Fitting a Nanobody to a YokE-like PH Domain

How does a binder grip a surface that is part strand and part helix? A strand offers backbone groups that need well-aligned hydrogen-bond partners, while a helix presents side chains that must be matched in shape and polarity. Our site, on the YokE-like PH domain-containing protein from Phycisphaera mikurensis, asks a nanobody to do both. All structures and outcomes here are computed predictions, untested by experiment.

The target: MGGQPPEGEEILAGFDEAFPLLCFTATRMLLGRRRGLFFPSCDVTSVHYREVAGFETLERGGVGRLPLLVVRDTGGVEHDVMPGGRAHLHAAAACLTLGVESTT

The starting nanobody: QVQLQESGGGLVQAGGSLRLSCTYSGQSSLILGLGWFRQAPGKERETVATINHYVNTAQYADAVKGRFTISRDNAKDTVYLEMNSLKPEDTAVYYCASTNGFTPYARFDNWGQGTQVTVSS

Modelled complex:
Amino acid sequence: MGGQPPEGEEILAGFDEAFPLLCFTATRMLLGRRRGLFFPSCDVTSVHYREVAGFETLERGGVGRLPLLVVRDTGGVEHDVMPGGRAHLHAAAACLTLGVESTT
Amino acid sequence: QVQLQESGGGLVQAGGSLRLSCTYSGQSSLILGLGWFRQAPGKERETVATINHYVNTAQYADAVKGRFTISRDNAKDTVYLEMNSLKPEDTAVYYCASTNGFTPYARFDNWGQGTQVTVSS
Repeated sequence: MGGQPPEGEEILAGFDEAFPLLCFTATRMLLGRRRGLFFPSCDVTSVHYREVAGFETLERGGVGRLPLLVVRDTGGVEHDVMPGGRAHLHAAAACLTLGVESTT
Repeated sequence: QVQLQESGGGLVQAGGSLRLSCTYSGQSSLILGLGWFRQAPGKERETVATINHYVNTAQYADAVKGRFTISRDNAKDTVYLEMNSLKPEDTAVYYCASTNGFTPYARFDNWGQGTQVTVSS
């Protein structure tokens, strides 16, 4: 995630304050999760725009009330993303909307 | 909580035109889509037109295609419905609404109070 591009594909937008780390390419959304304490590595989850069944924005209540982007894929999996703040939510939602619209 | 306020309704002759406006405020940072809906007396509320908040993708009910146009001005936090070639069957209370979901899973959870449109023969 940090400092290494995925498999030769250009990253068009990156959200380094997001959890998981969030990137958009021409064809997919990428989510990076840090794994391992001794050998820093990233698990990268890929959701191609054609695999997006829907998404929504919301705020979770309680402590740490932050904007969320919830993306549901065609396999029935939900991907919860905390983009950072409201400006980051706007930018992430716009990127995802444009990506999904490009495949329809 | 998104607050929406419609304006621009009124009485118009068949064949005439009206432009409805809807301003929104509050937690508008969560909005992914906006729409116009209508309810005639004794009928179910129905979708008229919807528009994406970030791109110019709009959808229309078959009954209004070619006559109505939805548009938005995000700088003014406003969505519009331009209604042309109005017919008596367009008579209804028109509501503005917002969703935090992206189609097909959009659920419109925030609603304005409505504005009356009456089209006389």

Numbering runs sequentially along each chain, without an antibody scheme. The target's strand spans Ala53 to Glu59, and its helical face runs from Arg86 to Glu101. The nanobody starts with its CDR1 and CDR3 loops along the strand and CDR2 against the helix. Each round mutates the parent, meaning the best nanobody so far.

Problem: Should Tyr54→Leu/Asn100→Val be considered a downgrade from the parent?

Solution: Yes, a predicted downgrade. In the parent, Tyr54 of CDR2 hydrogen-bonds to target His90 and lies across the helix at Ala93, Ala94 and Thr97, while Asn100 of CDR3 pairs backbones with target Thr57. The variant cannot be placed reliably, and either mutation could be responsible.

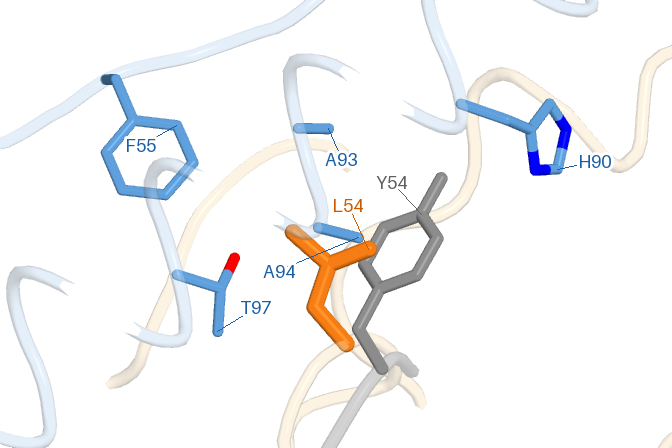
Tyr54→Leu, laid onto the parent's pose near target His90, Ala93, Ala94 and Thr97, with the old side chain gray, the new one orange and target residues blue. Each close-up shows one of several predicted models, with close polar atoms joined by dashes; the text counts only contacts that most of the models share.

Problem: Is the Phe102→Tyr/Thr103→Val variant worse at binding than the parent?

Solution: No, it is predicted to be better. In CDR3, Tyr102 keeps the phenylalanine's backbone bond to target Phe55 and its packing against Phe55, Val100 and Glu101, and also reaches target Thr97. Val103 makes no lasting contact, so the tyrosine, a ring with a polar tip, is the likelier contributor. This variant becomes the parent.

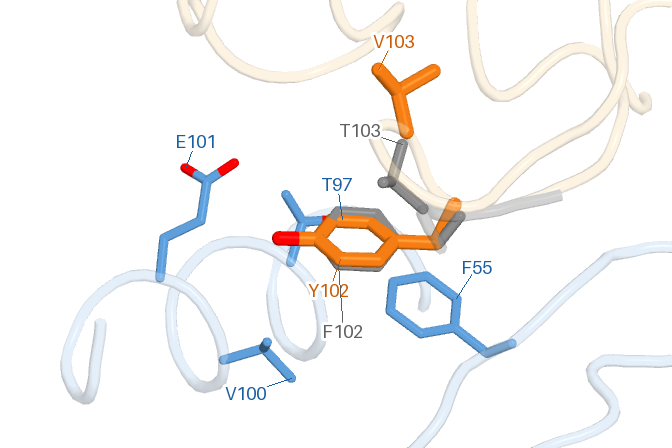
Phe102→Tyr/Thr103→Val, with target Phe55, Thr97, Val100 and Glu101.

Problem: Does Thr57→Asn/Gly101→Ser leave the target bound more firmly?

Solution: Yes, more firmly, in the model. Asn57 in CDR2 preserves the hydrogen bond to target Glu101, and Ser101, like the glycine, only grazes the strand. Elsewhere, binder Tyr54, Val55 and Val103 gain packing while Ser29 loses its hydrogen bonds, suggesting that the loops settle differently. Both mutations are carried forward.

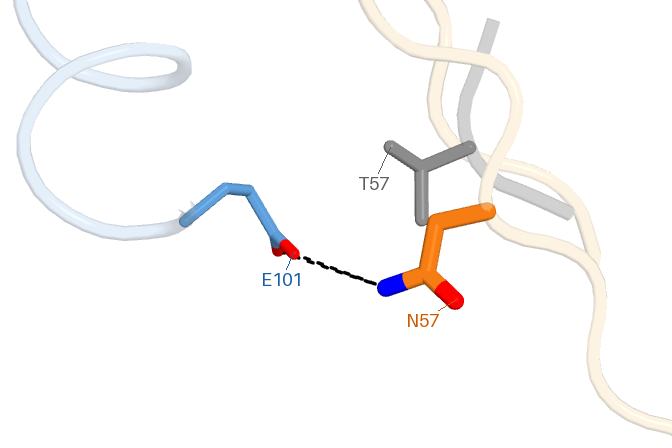
Thr57→Asn, with target Glu101.

Problem: Does Leu32→Tyr/Tyr54→Val leave affinity intact?

Solution: No, predicted affinity drops sharply. Leu32 of CDR1 rests against target Phe55, Glu56 and Thr57, where a tyrosine may be too bulky, and valine cannot supply Tyr54's bond to target His90. No dependable pose emerges to tell these explanations apart.

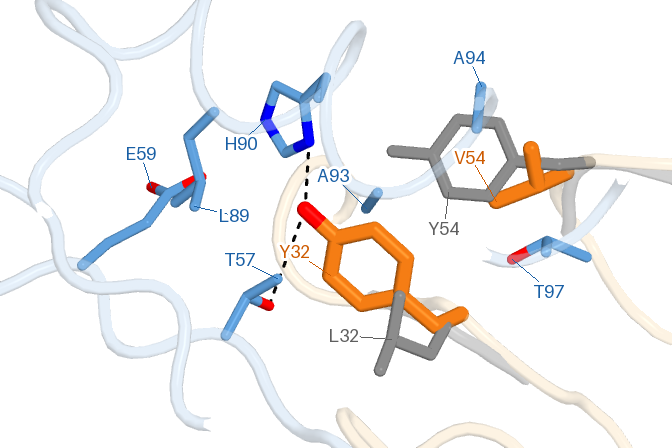
Leu32→Tyr/Tyr54→Val, with target Thr57, His90, Ala93, Ala94 and Thr97.

Problem: Does Leu30→Ser/Asn100→Ser push affinity up or down?

Solution: Down, by prediction. Ser30 in CDR1 keeps the backbone bond to target Thr57 but loses the leucine's hydrophobic contact with target Leu58. Ser100 still pairs backbones with target Thr57, yet lacks the asparagine's additional bond there. Binder Gln27 also loses its bond to target Glu59, although Ser29 picks one up.

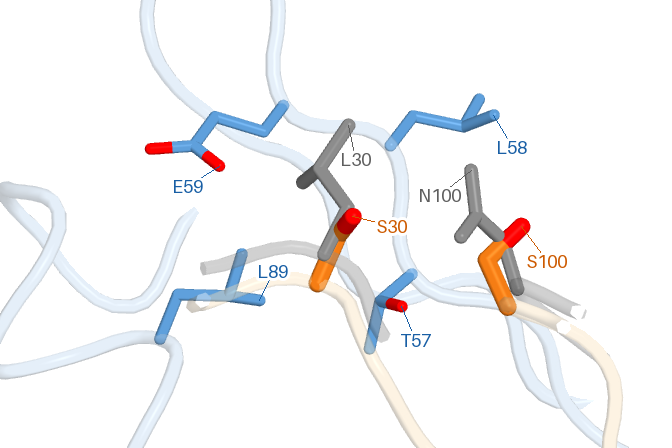
Leu30→Ser/Asn100→Ser, with target Thr57, Leu58 and Glu59.

Problem: With Asn52→Ser/Tyr54→Leu, is binding tightened or loosened?

Solution: Greatly loosened, by the look of the prediction. Asn52 in CDR2 only brushes target Thr97, and serine loses even that. Leu54 touches target His90, Ala93 and Ala94, but neither bonds to the histidine nor reaches Thr97. Hydrophobicity alone seems a poor substitute for the tyrosine's length and hydroxyl.

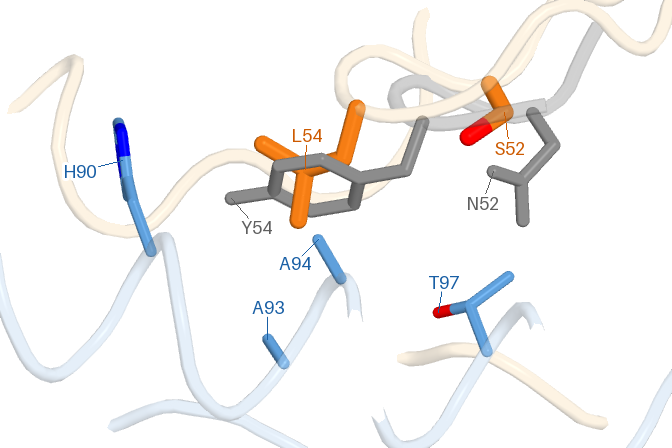
Asn52→Ser/Tyr54→Leu, with target His90, Ala93, Ala94 and Thr97.

Problem: Is Asn100→Ser/Ser101→Leu a step down from the parent?

Solution: Yes, a large predicted step down. These CDR3 neighbors run beside the target strand, Asn100 bonded to Thr57 and Ser101 skimming Phe55 and Glu56. The variant finds no convincing placement. Since Ser100 allowed one earlier, the added leucine may be unsettling the loop.

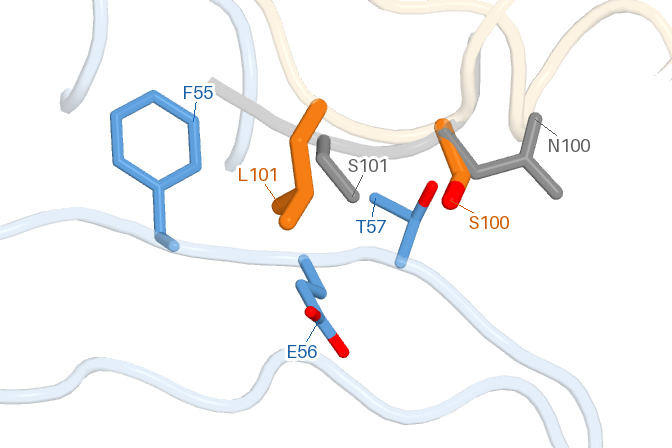
Asn100→Ser/Ser101→Leu, laid onto the parent's pose beside target Phe55, Glu56 and Thr57.

Problem: Does the Tyr54→Ile/Asn100→Arg variant bind worse than the parent?

Solution: Yes, far worse in the prediction. Isoleucine has no polar group for target His90, and arginine puts a long, charged chain where a compact amide serves target Thr57. The pose becomes too uncertain to read new contacts.

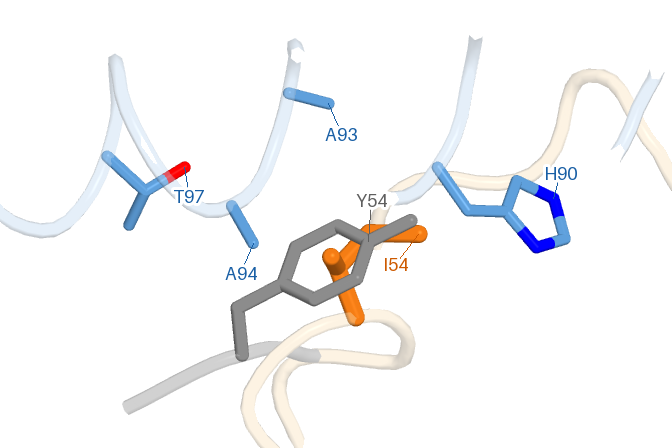
Tyr54→Ile, with target His90, Ala93, Ala94 and Thr97.

Problem: Is the target held more firmly after Leu30→Thr/Asn100→Thr?

Solution: No, it is modelled as held much less firmly. Thr30 touches the same target residues as the leucine, and Thr100 keeps the backbone pairing. The asparagine's extra bond to target Thr57 disappears, as does binder Gln27's bond to target Glu59. These modest changes do not fully explain so large a fall.

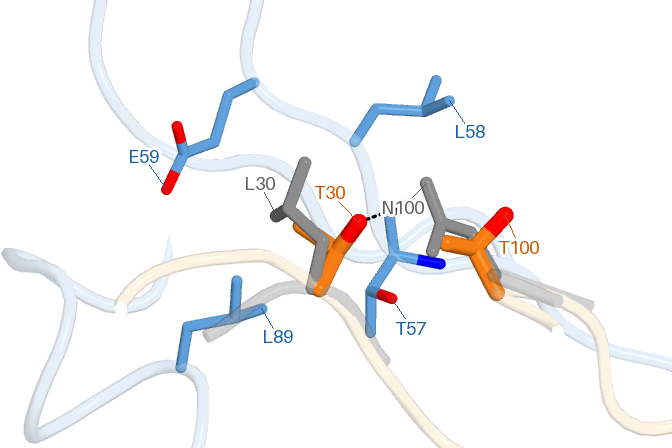
Leu30→Thr/Asn100→Thr, with target Thr57, Leu58 and Glu59.

Problem: Does affinity survive Tyr102→Phe/Val103→Thr intact?

Solution: No, computed affinity drops. This restores the starting residues at both positions. Phe102 keeps the backbone bond and ring packing, but loses the hydrogen bond that Tyr102 makes to target Glu101 in this parent. Thr103 also gives up the valine's close contact with target Gly54. The hydroxyl plausibly matters, though it is not tested alone.

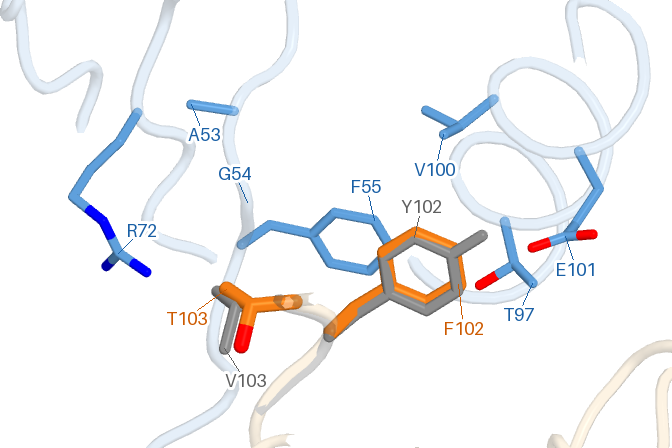
Tyr102→Phe/Val103→Thr, with target Gly54, Phe55, Val100 and Glu101.

Problem: Which way does Tyr54→His/Asn100→Phe move affinity?

Solution: Down, the model suggests. Histidine is aromatic and polar, but shorter than tyrosine: it sits against target His90, Ala93 and Ala94 without the hydrogen bond or the contact with Thr97. Phe100 retains backbone pairing with target Thr57 and forfeits the asparagine's additional bond.

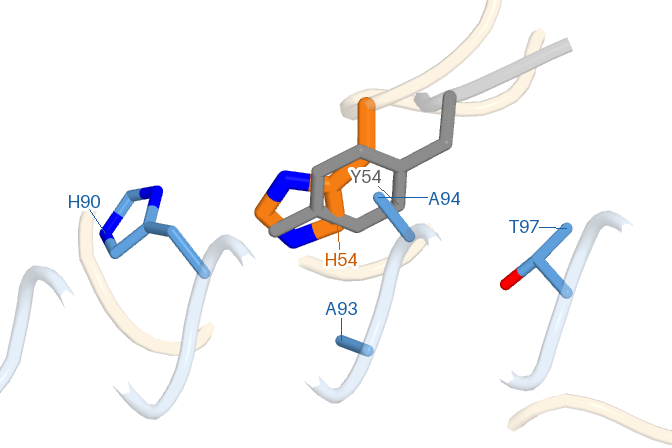
Tyr54→His, with target His90, Ala93, Ala94 and Thr97.

Problem: Does Ser29→Lys/Leu32→Gln tighten binding or loosen it?

Solution: It is predicted to loosen it greatly. Ser29 of CDR1 lies against target His90, on a helix whose Arg86 might repel a lysine. Glutamine makes Leu32's contact with target Phe55 polar. With no trustworthy pose, both explanations remain guesses.

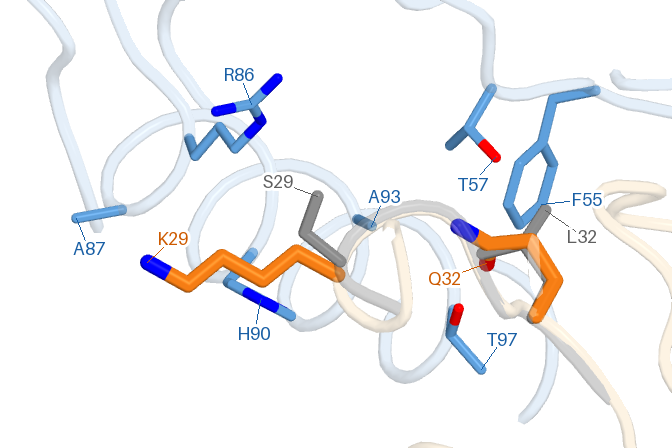
Ser29→Lys/Leu32→Gln, laid onto the parent's pose near target Phe55, Thr57, Arg86 and His90.

Problem: Would Tyr54→Asn/Ser101→Thr count as a downgrade?

Solution: Yes, a severe one by prediction. Asparagine can hydrogen-bond but has no ring to cover target Ala93, Ala94 and Thr97, and Thr101 adds a branch beside the target strand. The model settles on no clear arrangement, so the blame cannot be divided.

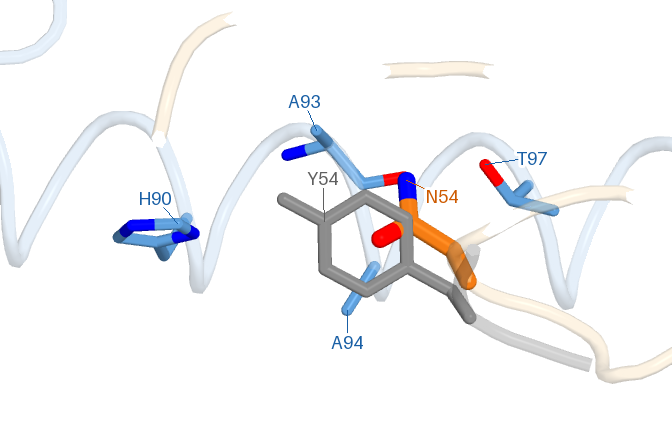
Tyr54→Asn, laid onto the parent's pose near target His90, Ala93, Ala94 and Thr97.

Problem: Is the Ser101→Phe/Pro104→Leu variant a poorer binder than the parent?

Solution: Yes, it is expected to be much poorer. Both original residues merely skim the target strand, Pro104 at Ala53, so lost contacts explain little. Adding bulk while removing a rigid proline may reshape CDR3, and the variant has no reliable pose.

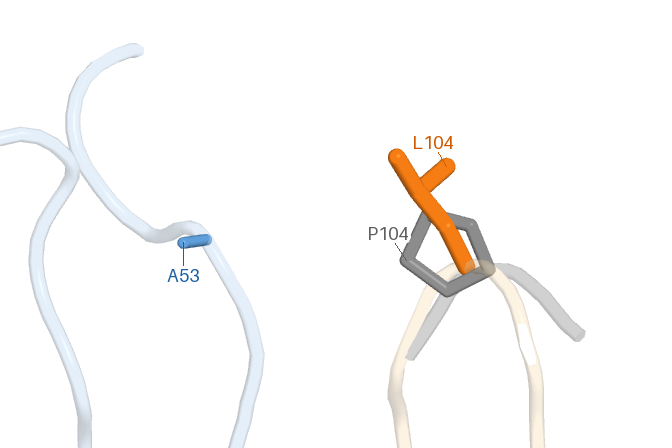
Pro104→Leu, laid onto the parent's pose beside target Ala53.

Problem: Does Val103→Gly/Phe108→Tyr give a firmer hold on the target?

Solution: Yes, a firmer predicted hold. The contacts do not explain it: Gly103 gives up the valine's packing against target Gly54 and only brushes Ala53, while CDR3 position 108 has no lasting target contact with either ring. Perhaps the loop adopts its bound shape more easily. This variant becomes the parent.

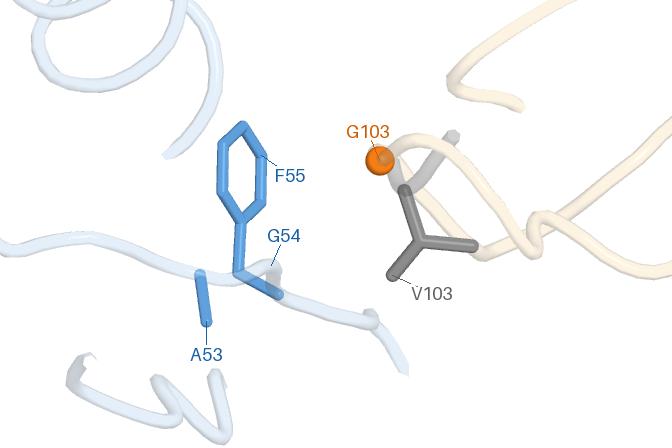
Val103→Gly, with target Ala53, Gly54 and Phe55.

Problem: Is affinity preserved with Leu30→Met/Tyr54→Leu?

Solution: No, modelled affinity falls. Met30 keeps the leucine's contacts and extends to target Leu89. Leu54, however, again lacks the bond to target His90 and the reach to Thr97, and binder Val55 slips away from target Glu101. The losses along the helix appear to outweigh any gain.

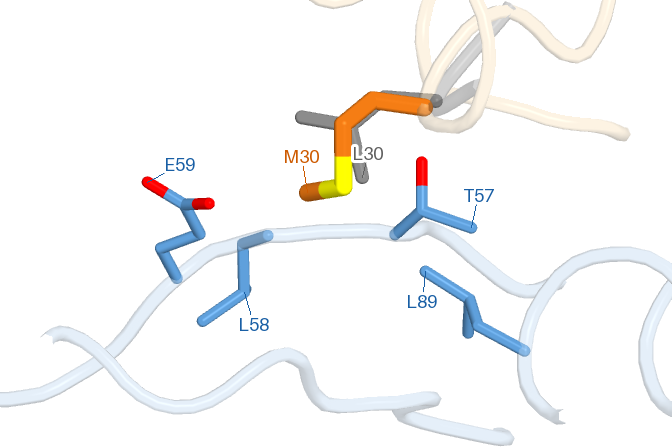
Leu30→Met, with target Thr57, Leu58, Glu59 and Leu89.

Problem: Does Asn57→Tyr/Ser101→Phe raise affinity or lower it?

Solution: It lowers it, as computed. Tyr57 leans against target Glu101 in place of the asparagine's hydrogen bond, probably a poor trade beside a carboxylate. Phe101 touches target Glu56, as the serine does in this parent, and finds no new partner for its ring.

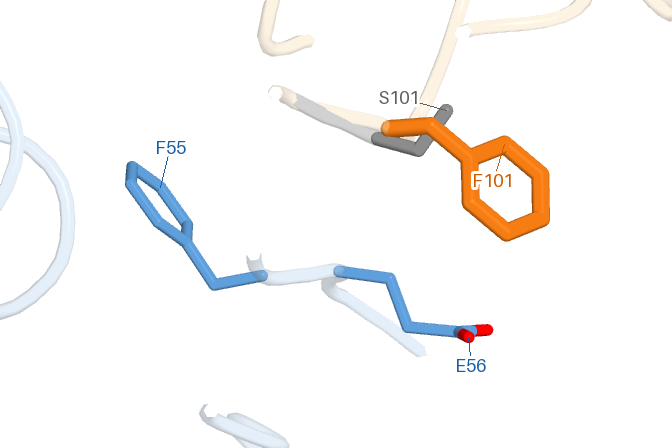
Ser101→Phe, with target Phe55 and Glu56.

Problem: With Leu30→Met/Pro104→Trp, does binding become tighter or looser?

Solution: Looser, in the prediction. Met30 again reaches target Leu89, and Trp104 gains a backbone bond to target Ala53 and packing against Ala53 and Thr74, where proline hardly touches. These gains do not explain the decline. Greater flexibility in the side chain or loop may be the cost.

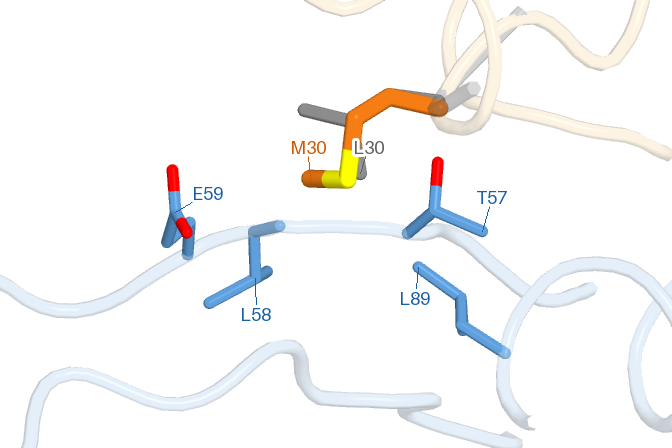
Leu30→Met, with target Thr57, Leu58, Glu59 and Leu89.

The best design overall is the parent produced by Val103→Gly/Phe108→Tyr. Relative to the start it carries Thr57→Asn/Gly101→Ser/Phe102→Tyr/Thr103→Gly/Phe108→Tyr. It is predicted to bind far better, though its modelled interface is only moderately certain.

Its sequence: QVQLQESGGGLVQAGGSLRLSCTYSGQSSLILGLGWFRQAPGKERETVATINHYVNNAQYADAVKGRFTISRDNAKDTVYLEMNSLKPEDTAVYYCASTNSYGPYARYDNWGQGTQVTVSS

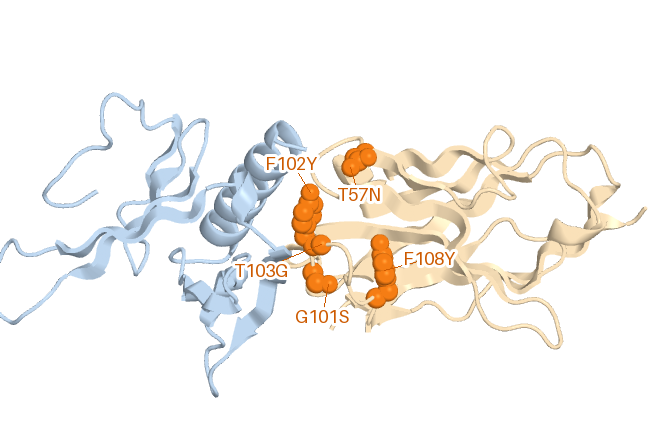
The final complex, with the target pale blue, the binder pale orange and side chains that differ from the start as orange spheres.

What, then, does this target want? Along its strand, the predictions favor backbone hydrogen bonds from binder positions 30 and 100 to target Thr57, and from position 102 to target Phe55. They favor leucines at binder positions 30 and 32 for hydrophobic packing, Asn100 for its additional bond to target Thr57, and Gln27 as a partner for target Glu59.

Along the helix, they favor Tyr54 on the binder, long enough to cover target Ala93 to Thr97 while bonding to His90, with Val55 against target Leu98 and Glu101. That glutamate is best served by hydrogen-bond donors, here binder Asn57 and Tyr102. Within CDR3, small residues at 101 and 103 and proline at 104 fare best.

The predictions discourage replacing binder Tyr54, Asn100 or either CDR1 leucine, and adding bulk at 101 or 104 merely to touch more of the target. Because mutations always come in pairs, these preferences are inferences, strongest at positions 54 and 100, where many different replacements all accompany weaker predicted binding.